A binder at this site had to cover greasy side chains and exposed backbone while living beside several carboxylates, which are costly to strip of water unless they find a partner. The target was a colicin/pyocin immunity protein from Gammaproteobacteria, possibly a single domain of it, and the binder was a 115-residue nanobody. The structures and all effects on binding were a model's predictions, plausible but never measured.

Target sequence: MNIQDEFKFLVSELLAVPDEVRETEILERLDYLSPDPEYTDYIYHSDEFVNEDGNFDLERYTIKVFSYKPTEFGGR

Starting nanobody: QVQLVESGGALVQPGGSLRLSCAASGFTVSQNSMRWYRQAPGKEREWVAGMNRFGYMNSYEDSVKGRFTISRDDARNTVYLQMNSLKPEDTAVYYCNVKLGGTYWGQGTQVTVSS

The two are predicted to dock like this:
């Protein structure tokens, strides 16, 4: 299973609101997998990836997260 | 002020049904993940069910899966737990909770399943 497939699988489980112990385990793994350090904001604090039917667009979200580029103001 | 008020607990015979309510104020239920817990006498509080802020994905503890259903009414800012096929081991105080930086609990509602 590649990194993006594992990420999607874990986010799908996260969206189902599991027990808090399992939720913590998932988030720890997602922190390791995610190139975007603020990936949780889209899940908890944004409607950017919420479709017209009210469902979370996991595919478009995953593409966004894995297209992340670090901010370059501190580097050349 | 964040407040959660559970209601609907009652004494019921095995095989019966109950619907619990969790009325929320001070925050919007449809903007948060909501969970139900229960605590039986002499036992630790245990997770029962969870619902995401979108309202369409839910998780259940294995022993209640297929018997309990979490739902909500956004207009009433209220979360429900429909409990069917109740068993004596479901006897507990039931709590809802929300995590808003800190964790908030209601006072609970007593469910007793006994003949």
């Amino acid at each position: 299973m590649n990194i993006q497939d594992e990420f999607k699988f874990l986010v799908s489980e996260l969206l189902a609101v599991p027990d808090e112990v399992r939720e913590t385990e998932i988030l720890e793994r997602l922190d390791y997998l995610s190139p975007d350090p603020e990936y949780t904001d889209y899940i908890y604090h944004s409607d950017e990836f919420v479709n017209e039917d009210g469902n979370f667009d996991l595919e478009r979200y995953t593409i966004k997260v894995f297209s992340y580029k670090p901010t370059e103001f501190g580097g050349r | 002020q964040v407040q959660l008020v559970e209601s609907g607990g009652a004494l019921v015979q095995p095989g019966g049904s109950l619907r619990l309510s969790c009325a929320a104020s001070g925050f919007t239920v449809s903007q948060n993940s909501m969970r139900w817990y229960r605590q039986a006498p002499g036992k630790e509080r245990e997770w029962v069910a969870g619902m995401n802020r979108f309202g369409y994905m839910n998780s259940y503890e294995d022993s209640v899966k297929g018997r309990f259903t979490i739902s909500r009414d956004d207009a009433r800012n209220t979360v429900y737990l429909q409990m069917n096929s109740l068993k004596p081991e479901d006897t507990a105080v039931y709590y809802c909770n929300v995590k808003l930086g800190g964790t908030y609990w209601g006072q609970g509602t007593q469910v007793t399943v006994s003949s």

Residues are numbered sequentially along each chain, without an antibody numbering scheme. The starting nanobody leaned mostly on CDR2, which met the target around Leu15 and Ala16 and reached its loop residues Asp47, Val50, Asn55 and Phe56. CDR1 and the framework residue Trp47 covered the target's stretch from Val17 to Glu23. Each design was compared with the baseline, the best design up to that point, and only an improvement was carried forward.

Replacing Phe54 with Val in CDR2 lowered predicted affinity. The phenyl ring had rested against the target's Val50 and Phe56, whereas the valine design could not be placed with confidence. Valine is also nonpolar, but was probably too short to span that surface.

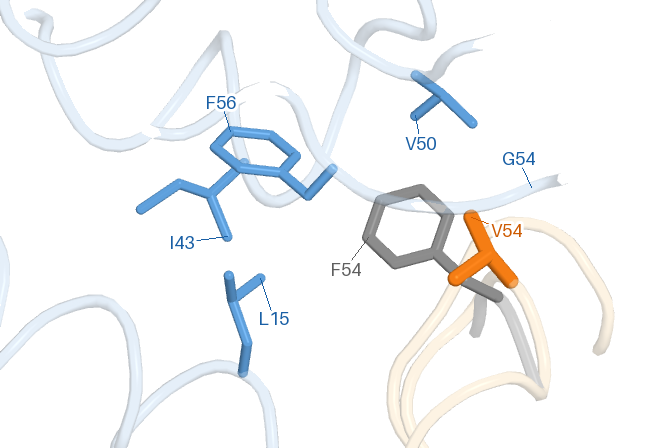
Phe54 to Val near the target's Leu15, Val50 and Phe56, with the old side chain gray, the new one orange and target residues blue. Dashes in these pictures mark polar contacts in a single prediction; a bond that most other predictions lack is treated as absent in the text.

The next design combined Ser33 to Pro in CDR1 with Asn52 to Trp and Met57 to Leu in CDR2, and predicted affinity rose. Asn52 had hydrogen-bonded to the backbone of the target's Leu15, while the much larger indole lay against Leu15, Val17, Ile43 and Tyr44. Pro33 kept the contact with the target's Val17, and Leu57 those with Leu15 and Ala16. The binder's Arg53 lost its hydrogen bonds to the target backbone at Ile43 and Ser46. Broader nonpolar coverage plausibly outweighed the lost bonds, although this comparison could not divide the credit. All three replacements entered the baseline.

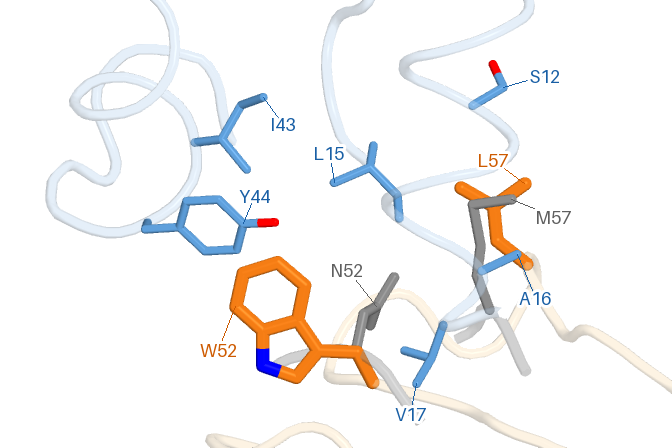
Asn52 to Trp and Met57 to Leu beside the target's Leu15, Ala16, Val17, Ile43 and Tyr44.

Leu57 to Ser was strongly disfavored by the calculation. Leucine had covered the target's Leu15 and Ala16, and with serine no reliable binding mode emerged. A small hydroxyl side chain presumably offered too little to that hydrophobic patch.

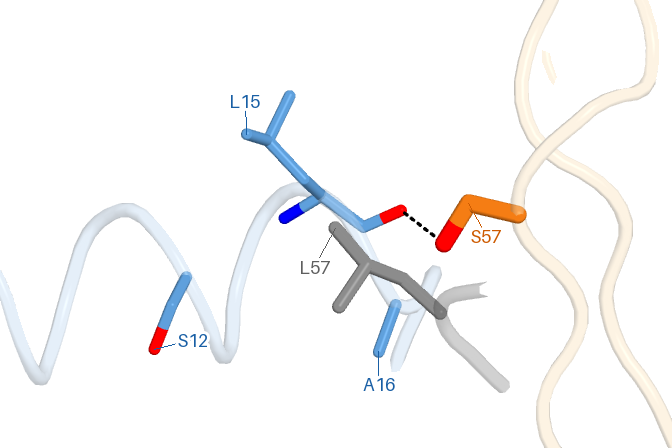
Leu57 to Ser with the target's Ser12, Leu15 and Ala16.

Gly50 to Tyr together with Leu57 to Phe, both in CDR2, was expected to reduce affinity greatly. Gly50 had only grazed the target's Ala16 and Val17, next to where Leu57 sat, and the new design had no dependable placement. Two added rings may have crowded this area, but either could have been responsible.

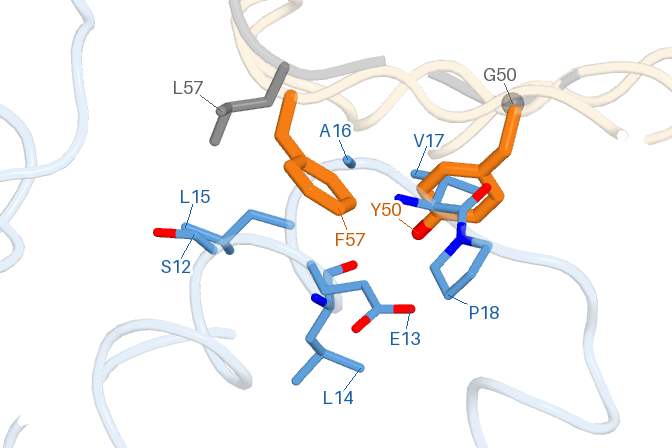
Gly50 to Tyr and Leu57 to Phe, laid onto the earlier pose near the target's Leu15, Ala16 and Val17.

With Met34 to Leu in CDR1 and Leu57 to Thr, predicted affinity fell. Position 34 still just brushed the target's Val17, Thr57 still met Leu15 and Ala16, and the binder's Arg53 even regained its bonds to the target backbone at Ile43 and Ser46. These contacts did not explain the decline, though threonine may have buried less nonpolar surface than leucine.

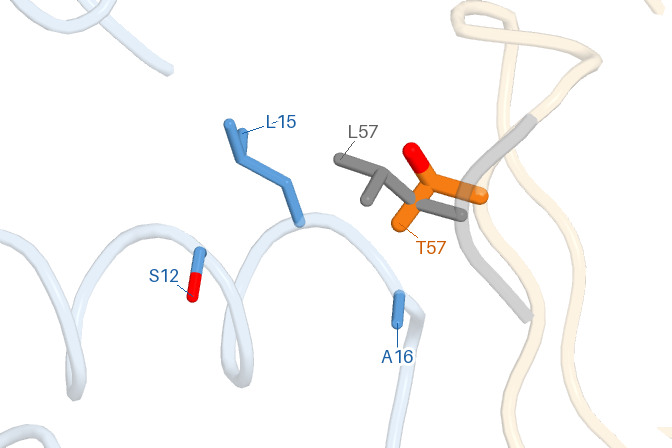
Leu57 to Thr against the target's Ser12, Leu15 and Ala16.

Predicted affinity fell sharply for a CDR2 design carrying Met51 to Ser, Leu57 to Ser and Asn58 to Asp. Met51 and Asn58 had been marginal neighbors of the target's Ala16, and the altered nanobody found no convincing position. Ser57 had been very costly by itself, so little could be learned about its companions.

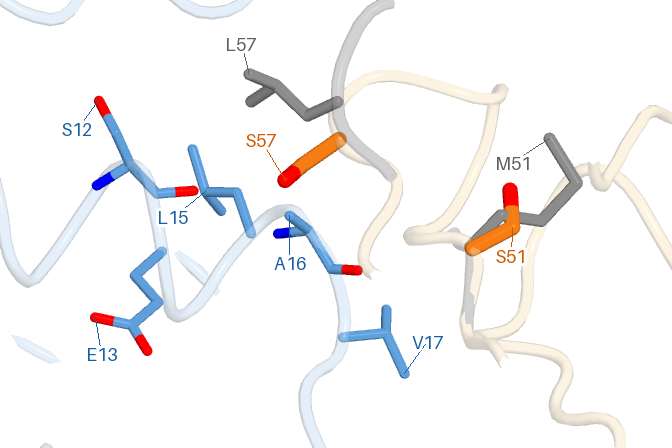
Met51 to Ser and Leu57 to Ser, overlaid on the earlier pose by the target's Leu15, Ala16 and Val17.

The calculation heavily disfavored Ser59 to Asp in CDR2. Serine had nestled against the target's Ala16 and hydrogen-bonded to its backbone through both main chain and side chain. With aspartate, the arrangement of the complex became uncertain. A serine hydroxyl can donate a hydrogen bond to a carbonyl and a carboxylate cannot, which may explain the loss, along with the extra negative charge near an acidic surface.

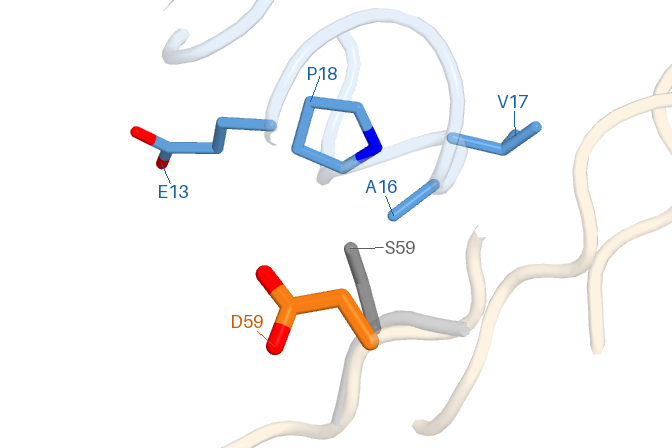
Ser59 to Asp, placed on the earlier pose with the target's Glu13, Ala16, Val17 and Pro18.

Gly55 to Pro in CDR2 was expected to enhance affinity. Glycine had made no lasting contact, whereas the proline ring leaned on the target's loop at Gly54 and Asn55. Proline also restricts the backbone, so it may have held CDR2 in a suitable shape while adding contact surface. Pro55 joined the baseline.

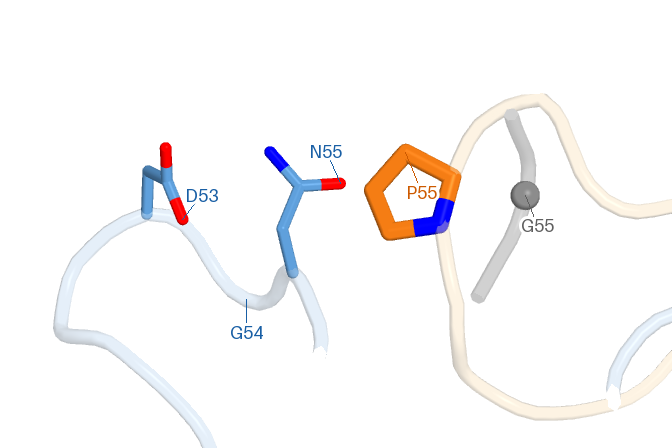
Gly55 to Pro beside the target's Asp53, Gly54 and Asn55.

Combining Phe54 to Ile, Pro55 to Thr and Asn58 to Asp brought a large fall in predicted affinity. In the baseline, Phe54 had touched the target's Leu15, Val50 and Phe56, Pro55 had touched its Gly54 and Asn55, and Asn58 had skimmed its Ala16. The new design gave no trustworthy complex. Losing the two rings was a likely cause, although the added acid could have contributed.

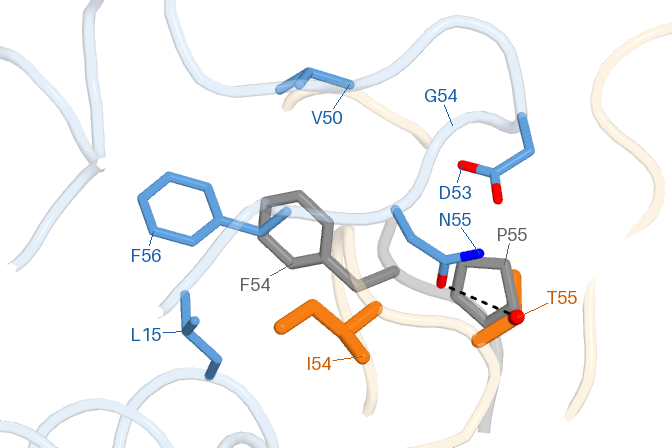
Phe54 to Ile and Pro55 to Thr among the target's Leu15, Val50, Gly54, Asn55 and Phe56.

Changing Trp52 back to Asn was expected to reduce affinity substantially. The indole had bridged the target's Leu15, Val17, Ile43 and Tyr44, and without it the model could not settle on a pose. Because this replacement came alone, it showed that the baseline depended on Trp52 in the calculation, probably because a small amide could not cover so wide a patch.

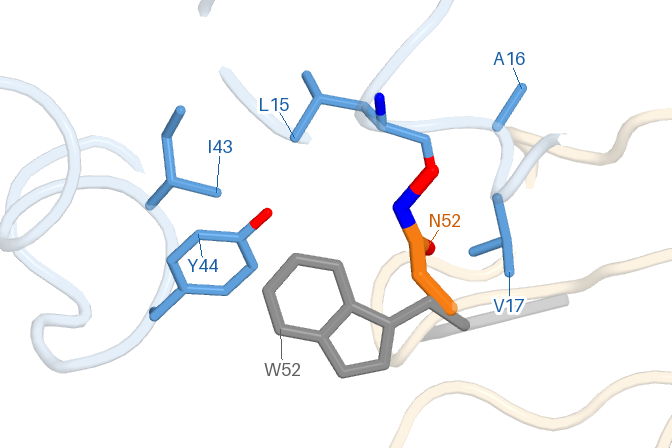
Trp52 to Asn facing the target's Leu15, Val17, Ile43 and Tyr44.

A design pairing Tyr56 to Gly with Asn58 to Lys in CDR2 was favored by the calculation. Tyr56 had touched the target in the starting complex but by now had no consistent partner, whereas Gly56 formed a hydrogen bond from its backbone to the target's Asn55. Lys58, like the asparagine, only skirted the target's Ala16. Glycine may have let the turn adjust beside Pro55, and lysine may have complemented the target's overall negative charge. Their effects were not separated, and both passed into the baseline.

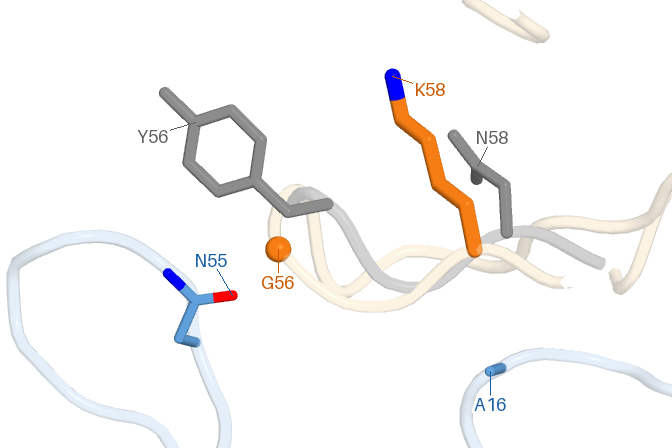
Tyr56 to Gly and Asn58 to Lys near the target's Ala16 and Asn55.

Arg35 to Asn in CDR1, with Met51 to Leu and Arg53 to Leu in CDR2, sent predicted affinity steeply down. Arg35 had lain against the target's Val17, hydrogen-bonded to the Pro18 backbone and formed salt bridges with Glu20 and Glu23. Arg53 had paired with the target's Asp47, while Met51 was peripheral. No credible pose remained, probably because those acids had lost their partners, though no single replacement could be blamed.

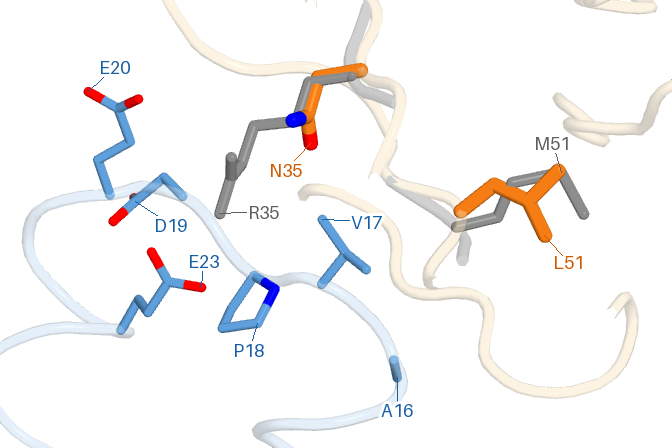
Arg35 to Asn and Met51 to Leu, superposed on the earlier pose with the target's Val17, Pro18, Glu20 and Glu23.

Pro33 to Gly plus Trp52 to Asn was also strongly disfavored by the calculation. Pro33 had rested on the target's Val17 and Trp52 on its Leu15, Ile43 and Tyr44, and the resulting design could not be reliably positioned. Removing the indole could account for this, leaving the proline's own value unresolved.

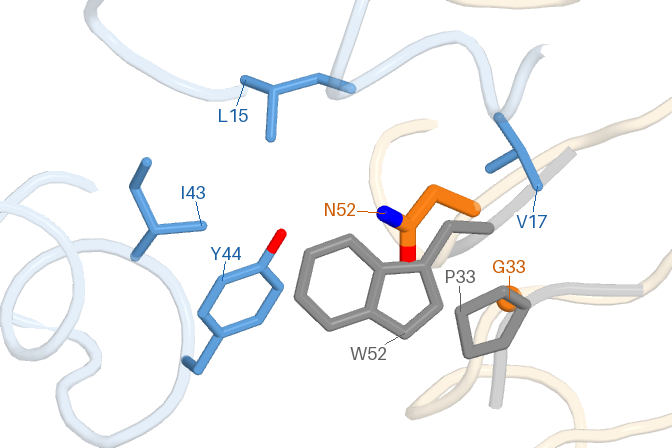
Pro33 to Gly and Trp52 to Asn with the target's Leu15, Val17, Ile43 and Tyr44.

Gly101 to Ser in CDR3 left predicted affinity essentially unchanged. Neither residue made persistent contact with the target, so the added hydroxyl apparently had nothing to engage. The baseline kept its glycine.

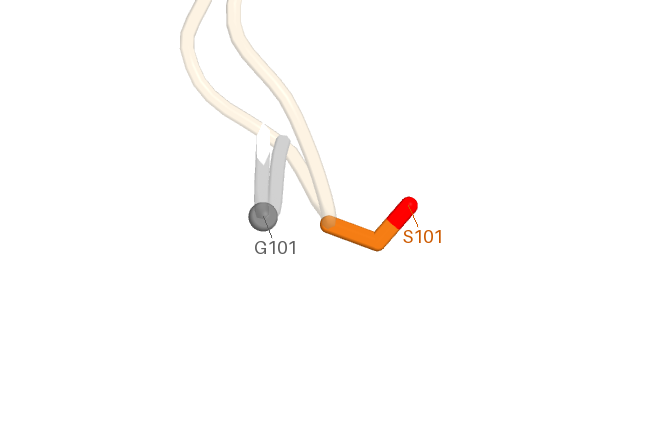
Gly101 to Ser, with no target residue close enough to be drawn.

For Phe54 to Leu, predicted affinity fell a long way. The ring now lay against the target's Leu15, Asn55 and Phe56, and the leucine design yielded no well-defined complex. Together with the valine result, this suggested that hydrophobicity alone was insufficient and that the position needed a broad, flat aromatic face.

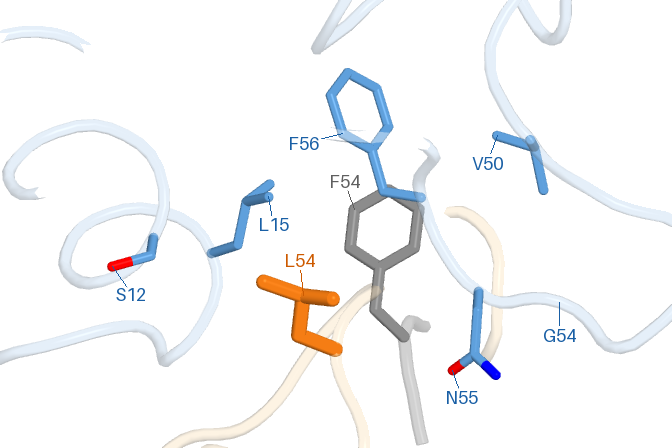
Phe54 to Leu beside the target's Leu15, Val50, Asn55 and Phe56.

The calculation was about neutral toward Thr28 to Leu in CDR1 combined with Gly102 to Arg and Thr103 to Asp in CDR3. None of the original residues had held a contact, and neither did Leu28 or Arg102. Asp103 came close to the like-charged Glu20 of the target, while the binder's Trp52 regained contact with Val17. These effects may have been small or may have cancelled, and the baseline stood.

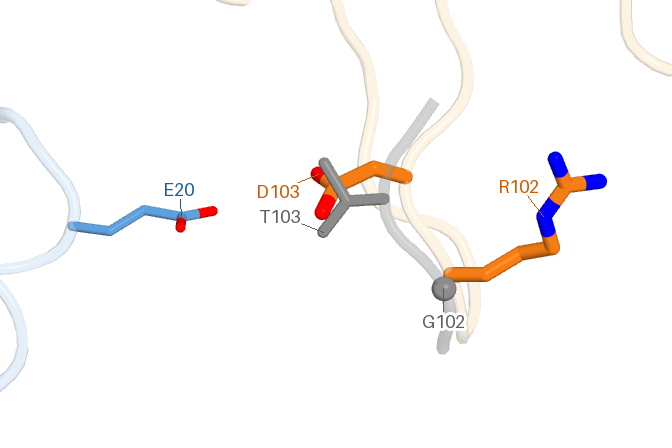
Gly102 to Arg and Thr103 to Asp near the target's Glu20.

Predicted affinity hardly moved with Thr28 to Leu and Asn32 to His in CDR1 alongside Gly101 to Ser. All three positions lacked a regular target partner before and after, which probably explained the tolerance. None was carried forward.

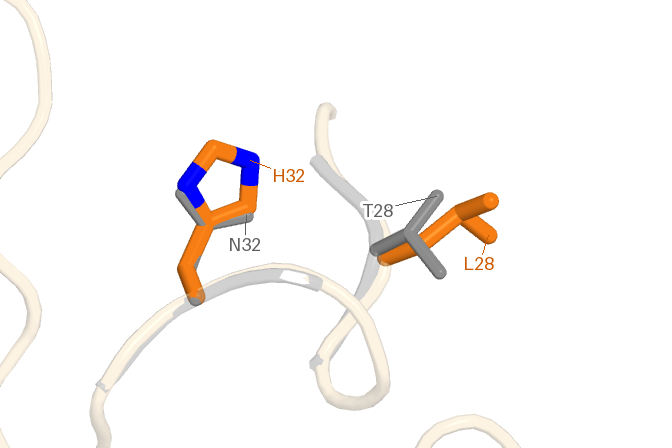
Thr28 to Leu and Asn32 to His, with no target residue near enough to show.

Trp52 to Asn, tried alone on the baseline that now held Gly56 and Lys58, was again expected to reduce affinity greatly. This time the contacts could be read. Asn52 hydrogen-bonded to the target's Leu15 backbone and touched Val17, and the binder's Arg53 recovered its bond to the target's Ile43 backbone. The indole's packing against Leu15, Ile43 and Tyr44 was gone, however, and the restored hydrogen bonds apparently could not make up for it.

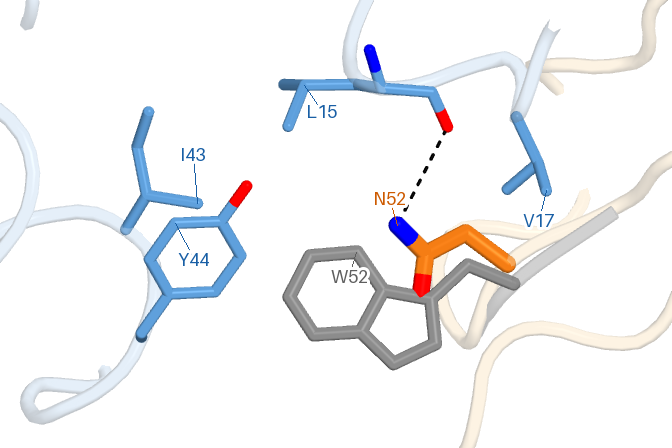
Trp52 to Asn among the target's Leu15, Val17, Ile43 and Tyr44.

The best design overall carried Ser33 to Pro, Asn52 to Trp, Gly55 to Pro, Tyr56 to Gly, Met57 to Leu and Asn58 to Lys. The calculation favored it by a wide margin over the starting nanobody, with moderate confidence in the modelled interface.

Final nanobody: QVQLVESGGALVQPGGSLRLSCAASGFTVSQNPMRWYRQAPGKEREWVAGMWRFPGLKSYEDSVKGRFTISRDDARNTVYLQMNSLKPEDTAVYYCNVKLGGTYWGQGTQVTVSS

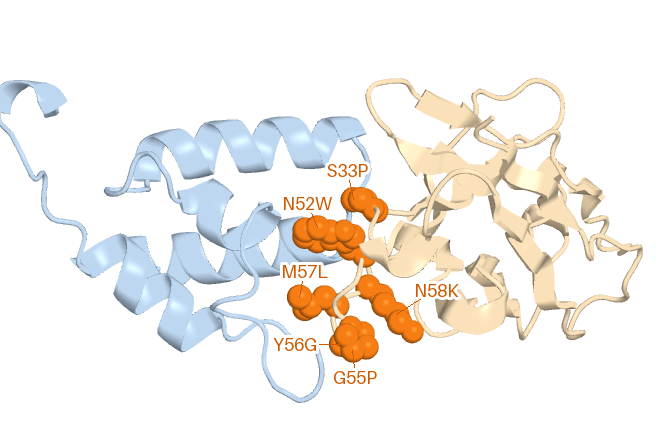
The whole final complex, with the target pale blue, the binder pale orange and side chains that differ from the start as orange spheres.

The predictions favored a binder that surrounded the target's Leu15 with well-fitted nonpolar side chains from CDR2. That meant tryptophan at position 52 reaching the target's Ile43 and Tyr44, phenylalanine at 54 against its Phe56, and leucine at 57 over its Ala16. Proline at 55 suited the target's loop at Asn55, as did glycine at 56, tested only together with Lys58. The binder's Pro33 and Trp47 extended the coverage over the target's Val17 to Asp19.

Around that core, the favored designs kept a small hydrogen-bonding serine at 59 for the target's Ala16 backbone, and arginines at 35 and 53 for its Glu20, Glu23 and Asp47. The predictions argued against asparagine at 52, smaller aliphatic residues at 54, small polar residues at 57 and aspartate at 59. On evidence from combined replacements only, they also discouraged adding rings at 50 and 57 together or giving up both arginines. The replacements tried in CDR3 and at positions 28 and 32 made little predicted difference.